A tryptophan at the very end of the chain was the most distinctive residue of this site on small ribosomal subunit protein uS7. With two nearby phenylalanines it formed an aromatic patch, beyond which lay a methionine-bearing helix, exposed strands and a cluster of lysines and arginines. All structures and binding effects described here were computed, not measured, and may be mistaken.

Target sequence: MARKKIVSGHLQKNAGQNNHLVTKFVNCVMKDGKKSVAQRVFNDALVLVENKIGEPPIDVFEKAIHNIKPSVEVKSRRVGGSTYQVPTEIKPSRQAALAIRWLLKFSRGRSEKGMANKLAAELMDAYNERGGAVKKKEDTHKMAEANKAFAHFRW

Starting binder, an 81-residue minibinder: RREELERRLREARRIFEKYQEEQLRLSDRMERLIRRLEGTDYDDDAINDEYDRADDRKFAANRRAFAAFKEYQRIKALLAQ

Predicted structure:
């Protein structure tokens, strides 16, 4: 019988494995079907976040996503020859999907070296209500306000 | 003087209407993309990328429309003096 239980290493694998947001996020990071690479990037980013903030990193991730989630967007509508920007509620599943996509988009656009560092920096910014993803959420909400001045304007 | 201001007023309105129409087209396209995404639990990368590009264009069109609207208001106030 072979001696089998020579086990090496302890790994922080699957941090937040049963968390729906984490699962959707890791799936979005995974490009060519390499889930293990995507999970490593996420885990490395969470280690960086924990070292800097000193909070449970999954809690930081969840708060960051919450701060990025948009609740309303505007849809352009034609009414009586005029175009209006109409505030429309976003479904919760779409809110989460948008927040995850914006977190990735604005992480990728950062200058830090390596995706784990980019993601950690964006997460920490979003946790503090800053960064590109939160800015996008804020701009999405402000678009309706930009149209207040046109509403019913007499040309 | 007044004729030039009136020309600029008309141009500002034309630009505003152009970019309001662009926003309308983009909004309609984005709604169609969202409906397609609903069947995928919002996970189709190609559709999401197309939505993101349309959204960026809509924000740009909104900024241009707003700038033209502000110019229109400014010139209208000058003509009322």
């Amino acid at each position: 019988m072979a001696r089998k239980k020579i086990v090496s290493g302890h790994l922080q694998k699957n941090a937040g494995q049963n968390n729906h947001l984490v699962t959707k996020f890791v799936n979005c990071v995974m490009k060519d079907g390499k889930k293990s690479v995507a999970q490593r990037v996420f885990n490395d980013a969470l280690v960086l976040v924990e070292n800097k903030i000193g909070e449970p990193p999954i809690d930081v991730f969840e708060k960051a996503i919450h701060n990025i989630k948009p609740s309303v967007e505007v849809k352009s509508r034609r009414v009586g020859g005029s175009t209006y920007q109409v505030p429309t509620e976003i479904k919760p599943s779409r809110q989460a999907a948008l927040a995850i996509r914006w977190l990735l988009k604005f992480s990728r656009g950062r200058s830090e070296k390596g995706m784990a560092n980019k993601l950690a920096a964006e997460l920490m910014d979003a946790y503090n209500e800053r960064g590109g993803a939160v800015k996008k959420k804020e701009d999405t909400h402000k678009m309706a306000e930009a149209n207040k001045a046109f509403a019913h304007f007499r040309w | 003087r007044r004729e030039e201001l009136e020309r600029r007023l008309r141009e500002a309105r034309r630009i505003f209407e152009k970019y309001q129409e662009e926003q309308l087209r983009l909004s309609d396209r984005m709604e169609r993309l969202i409906r397609r995404l609903e069947g995928t639990d919002y996970d189709d990368d190609a559709i999401n990328d197309e939505y993101d590009r349309a959204d960026d264009r809509k924000f740009a069109a909104n900024r241009r429309a707003f700038a033209a609207f502000k110019e229109y208001q400014r010139i209208k106030a000058l003509l009322a003096q």

The binder's two helices met the target's aromatic end through Phe16, Phe66, Phe69 and Tyr72, while acidic residues in and around their connecting loop paired with the target's basic cluster. Each variant was made from the reference, the best design up to that point, and compared with it.

Relative to the starting reference, Q23Y made the binder a much poorer predicted binder of uS7. Gln23, in the first helix, had made a backbone hydrogen bond to target Ser76. The tyrosine lay against target Val74 and Met143 instead, and the pose shifted, separating binder Leu24 from target Arg77 and Arg78. The rigid ring was probably too bulky for the original arrangement.

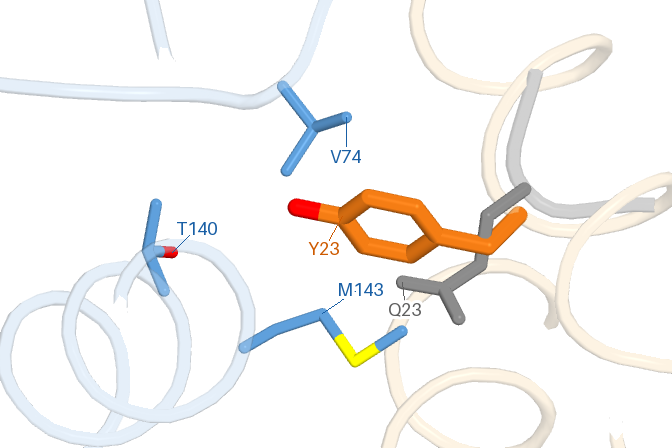
Q23Y near target Val74, Thr140 and Met143, with the old binder laid onto the new pose, the old side chain gray, the new one orange and target residues blue. Only one of the repeated predictions is pictured each time, with dashes for its possible hydrogen bonds; the text goes by what most predictions agree on, which may be fewer bonds.

Once E38Y+F69L was in the sequence, predicted affinity was lower. Glu38, late in the first helix, had formed a salt bridge with target Lys91, whereas tyrosine found no lasting partner. In the second helix, Leu69 kept the phenylalanine's contacts with target Phe150 and Phe153 but no longer reached Ala149 or Trp155. Either the lost charge or the smaller side chain could have been responsible.

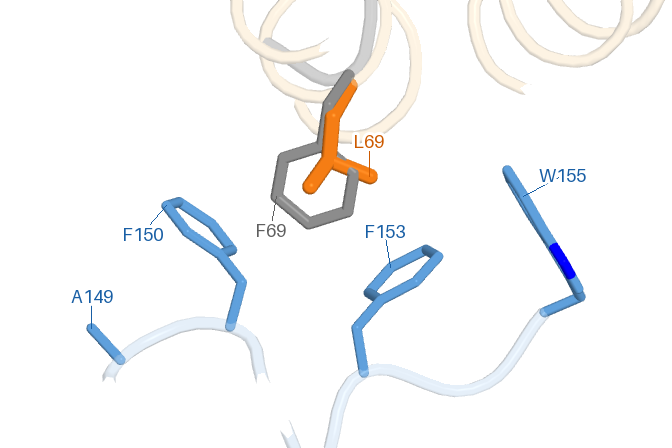
F69L beside target Ala149, Phe150, Phe153 and Trp155.

Adding I34T made no real difference to computed binding. Ile34, in the first helix, had only grazed target Arg94, while threonine lay against it and formed a hydrogen bond. Elsewhere, the hydrogen bonds from binder Gln20 to target Thr83 and from Gln23 to target Ser76 disappeared, so gains and losses may have cancelled.

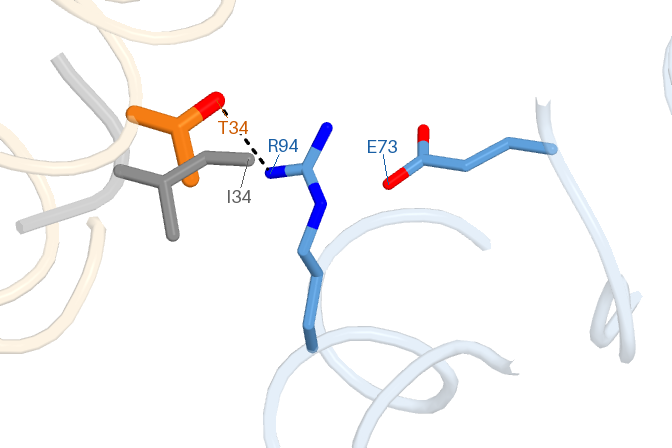
I34T with target Glu73 and Arg94.

Q23H+Q73L gave a poorer binder than the reference in the prediction. His23 hydrogen-bonded to target Ser76 and touched Val74 and Gln85, and Leu73, late in the second helix, rested on target Phe153 as glutamine had. However, binder Gln20 and Lys76 lost their hydrogen bonds to the backbone of target Thr83 and Arg154. The cost could not be assigned to either change.

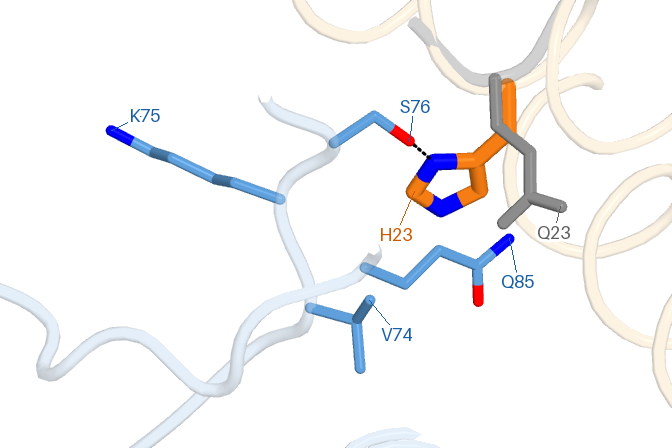
Q23H among target Val74, Lys75, Ser76 and Gln85.

With Q23N in place, modelled affinity fell. Asparagine kept the amide but was one carbon shorter, and it only brushed target Ser76 and Gln85, without the former backbone hydrogen bond. Binder Asp45 also gave up its salt bridge with target Arg101. The side chain seemed too short to engage the strands.

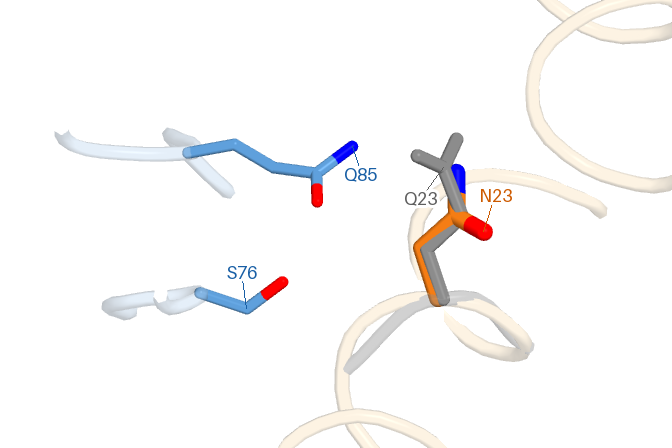
Q23N near target Ser76 and Gln85.

Adding F16Y+F66W left predicted binding about the same. In the first helix, Tyr16 stayed on target Trp155 but lost the phenylalanine's contact with Phe150. In the second, the larger Trp66 kept target Phe150 and also reached Ala146. The patch apparently tolerated this pair of aromatic replacements without rewarding it.

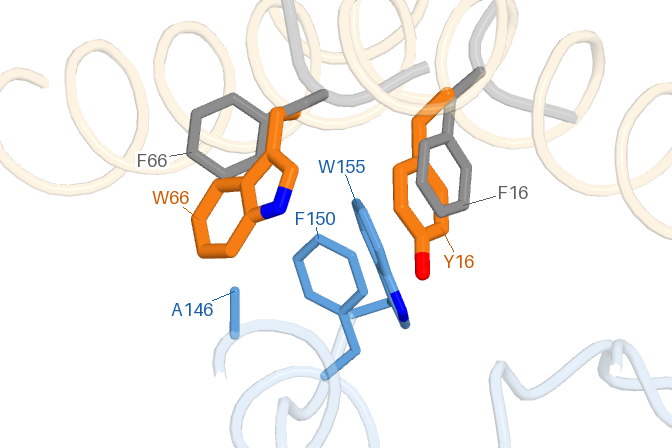
F16Y+F66W against target Ala146, Phe150 and Trp155.

Relative to the reference, E31K+D56E was expected to bind less well. Glu31, in the first helix, had formed salt bridges with target Lys75 and Arg77, and Asp56, in the second, with target Lys105. Neither replacement held a steady contact. Lysine probably faced repulsion, while glutamate may have had the wrong reach despite keeping the charge, though their effects were not separated.

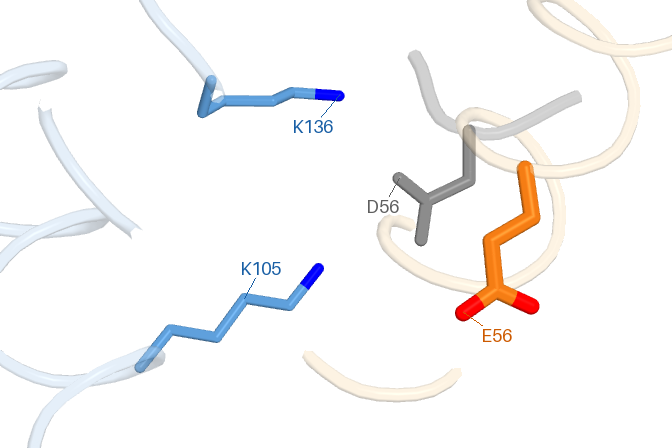
D56E near target Lys105 and Lys136.

Once Q23M was in the sequence, predicted affinity was higher, and this variant became the reference. Methionine preserved the backbone hydrogen bond to target Ser76 and added packing against Gln85. Set beside tyrosine, histidine and asparagine, it suggested that the position suited a long, flexible, unbranched side chain, preferably nonpolar.

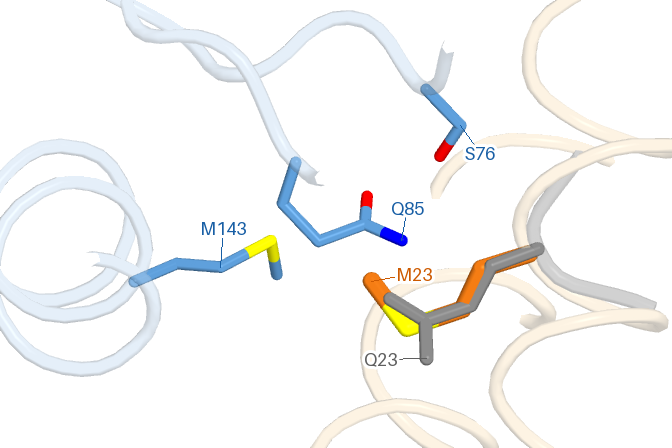
Q23M with target Ser76, Gln85 and Met143.

Adding K76R did not appreciably alter computed binding. Near the end of the second helix, arginine kept the lysine's hydrogen bond to the backbone of target Arg154 and also leaned on Phe153. Both long, basic side chains could evidently serve as the donor, and the extra contact brought no clear benefit.

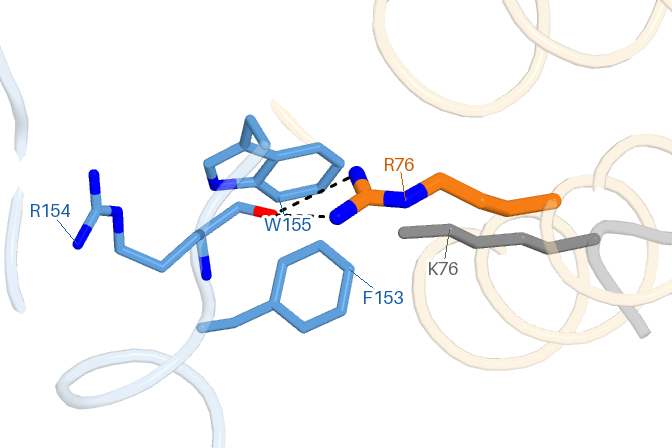
K76R beside target Phe153, Arg154 and Trp155.

Against the reference, D49Y made for a poorer predicted binder. Asp49, early in the second helix, had formed a salt bridge with target Arg101, which tyrosine hardly reached. Binder Tyr51 gained a hydrogen bond to target Arg94, but the missing charge pair probably mattered more.

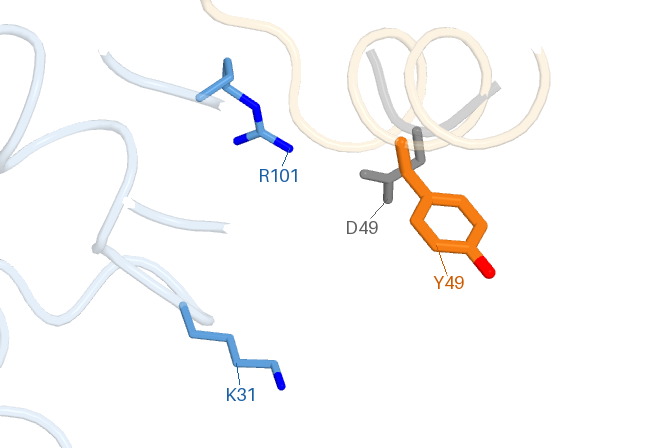
D49Y near target Lys31 and Arg101.

With N62P+K76A in the sequence, modelled affinity was far lower. Pro62 still touched target Met143, as asparagine had, but proline lacks the backbone NH that a helix needs and may have distorted the middle of the second helix. Ala76 lost the hydrogen bond to target Arg154, and binder Gln73 came off target Phe153. Both changes could have contributed.

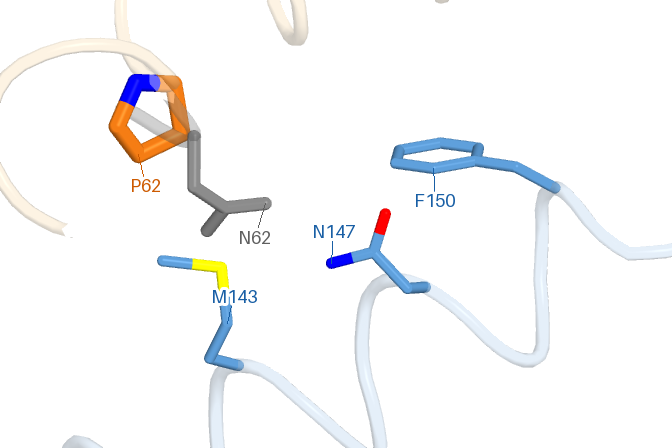
N62P facing target Met143, Asn147 and Phe150.

Adding F59W weakened predicted binding. Phe59, midway along the second helix, had lain across target Lys136, Asp139, Thr140 and Met143. Tryptophan retained all of these except Lys136 and gained nothing, suggesting that the broader ring fitted this partly polar surface less well.

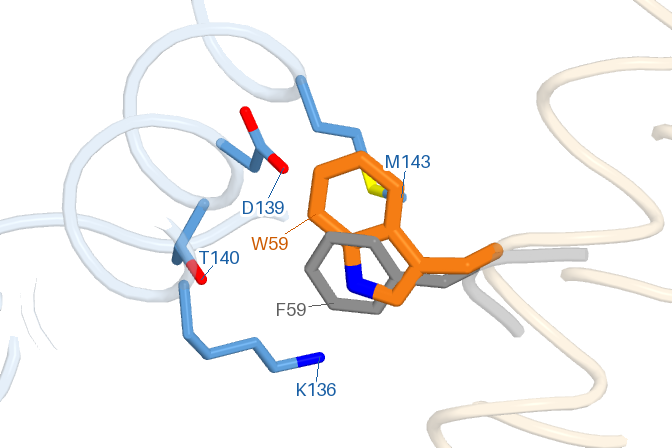
F59W against target Lys136, Asp139, Thr140 and Met143.

Relative to the reference, F59M+N62F was predicted to be a better binder, and both changes were carried forward. Met59 covered less than phenylalanine had, keeping target Asp139 and Met143. Phe62, however, extended beyond the asparagine's contact with target Met143 to Ala146 and Phe150. Binder Met23 now touched target Met143, Gln20 touched Phe150, and Arg63 paired with Asp139, although Met23 and Ser27 lost their hydrogen bonds to target Ser76. A more continuous nonpolar surface was the likely benefit, but the credit belonged to the pair.

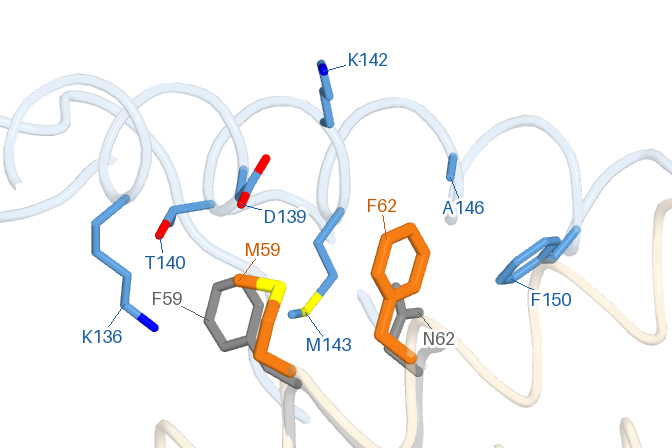
F59M+N62F along target Asp139, Met143, Ala146 and Phe150.

Once D52E+M59K was in the sequence, computed affinity was much lower. Glu52, in the second helix, kept the aspartate's salt bridge with target Arg101. Lys59 retained the methionine's contacts and added a hydrogen bond to target Thr140, but binder Met23 left target Met143 and Gln20 left Phe150. Putting a charge beside this nonpolar cluster may have been costly, although the lysine was not tested alone.

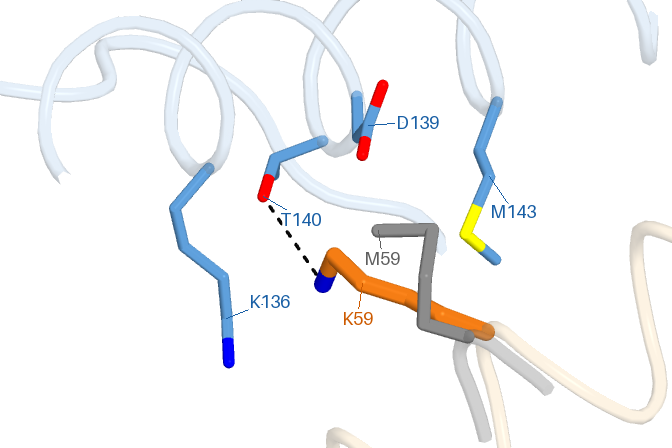
M59K with target Lys136, Asp139, Thr140 and Met143.

Adding F16Y+F69R made predicted binding far weaker. Tyr16 again touched target Trp155 but not Phe150, and Arg69 kept target Phe150 and Phe153 but lost Trp155. Binder Phe62 also came away from target Phe150. Because F16Y had been tolerated alongside F66W, the charged arginine in the aromatic patch was the likelier cause.

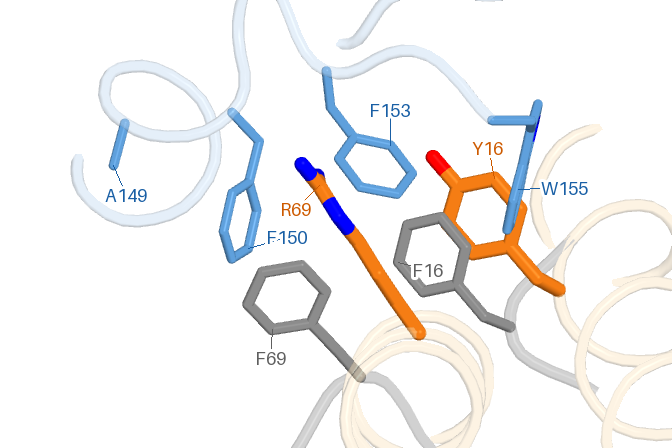
F16Y+F69R at target Ala149, Phe150, Phe153 and Trp155.

S27V+D55Q yielded a much poorer binder than the reference in the prediction. Ser27, in the first helix, now only skimmed the target strands, whereas valine settled against target Lys75 and Ser76. In the second helix, Gln55 reduced the aspartate's salt bridge with target Lys136 to a neutral hydrogen bond and packing. Binder Asp41 lost its salt bridge with target Lys24, and Lys58 its hydrogen bond to target Val74. These polar losses may have outweighed the new contacts.

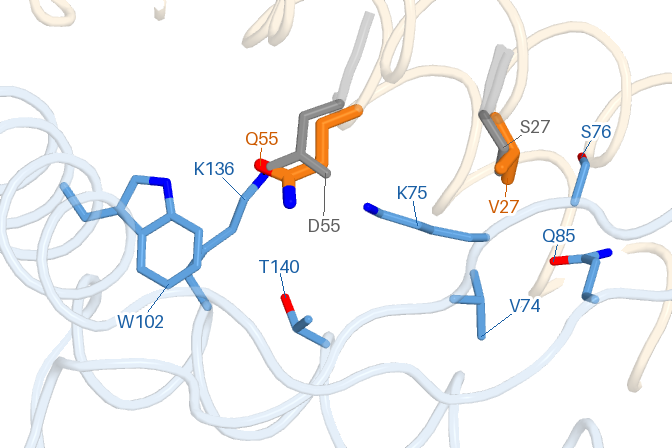
S27V+D55Q with target Lys75, Ser76 and Lys136.

With S27D in place, expected affinity dropped. Unlike the loosely engaged serine, aspartate touched target Lys75 and made hydrogen bonds with Ser76, including its backbone, while binder Gln20 lost contact with target Phe150. The contacts did not readily explain the result, though stripping water from a carboxylate without forming a salt bridge can be costly.

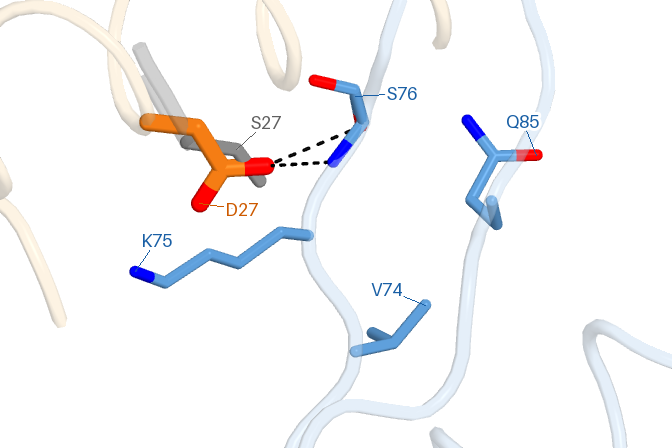
S27D among target Val74, Lys75, Ser76 and Gln85.

Adding I34T+Y72H left modelled binding essentially unchanged. Thr34 rested on target Arg94, as isoleucine did in this reference. His72, late in the second helix, preserved the tyrosine's contacts with target Phe153 and Trp155, so a smaller ring seemed sufficient there.

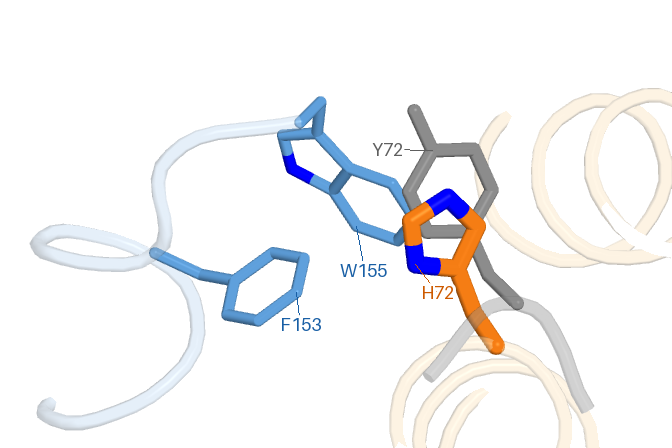
Y72H beside target Phe153 and Trp155.

Relative to the reference, S27T+K58R made a better predicted binder, and the pair was kept. Thr27 lay against target Lys75 and hydrogen-bonded to Gln85, which serine had only brushed. Arg58, in the second helix, stayed on target Met143 but lacked the lysine's hydrogen bond to the backbone of Val74. Threonine combines valine's branching with a hydroxyl and, unlike aspartate, is neutral, which may have suited the strands, but its effect was not isolated from the arginine's.

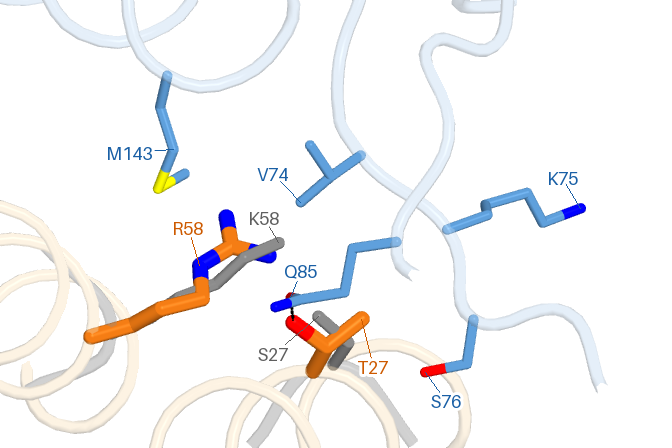
S27T+K58R with target Val74, Lys75, Gln85 and Met143.

That variant was the best overall. It carried Q23M+S27T+K58R+F59M+N62F, had a confidently modelled interface and was predicted to bind far better than the starting design.

Final sequence: RREELERRLREARRIFEKYQEEMLRLTDRMERLIRRLEGTDYDDDAINDEYDRADDRRMAAFRRAFAAFKEYQRIKALLAQ

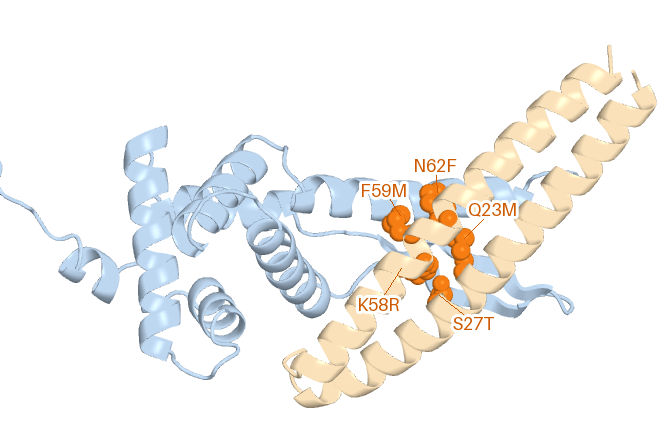
The whole final complex, with the target pale blue, the binder pale orange and the side chains that differ from the start as orange spheres.

The predictions favored a binder that covered the target's Phe150, Phe153 and Trp155 with rings at binder positions 16, 66, 69 and 72. Phenylalanine was best retained at 69, while the others tolerated alternative rings in the pairs tried. Around target Met143, they favored flexible methionines at binder positions 23 and 59 together with phenylalanine at 62. Along the target strands, a small, neutral threonine at binder position 27 did well in company with arginine at 58, and either lysine or arginine at binder position 76 could reach the backbone of target Arg154.

They also favored keeping the binder's acids opposite the target's basic residues: Glu31 near Lys75, Glu38 at Lys91, Asp49 at Arg101, Asp55 at Lys136 and Asp56 at Lys105, although only Asp49 was tested alone. The features to avoid, several seen only in pairs, were a ring or a short amide at binder position 23, aspartate at 27, tryptophan or lysine at 59, proline at 62, and leucine or arginine at 69. An added hydrogen bond did not reliably improve predicted binding, especially when nonpolar packing or a salt bridge was lost along the way.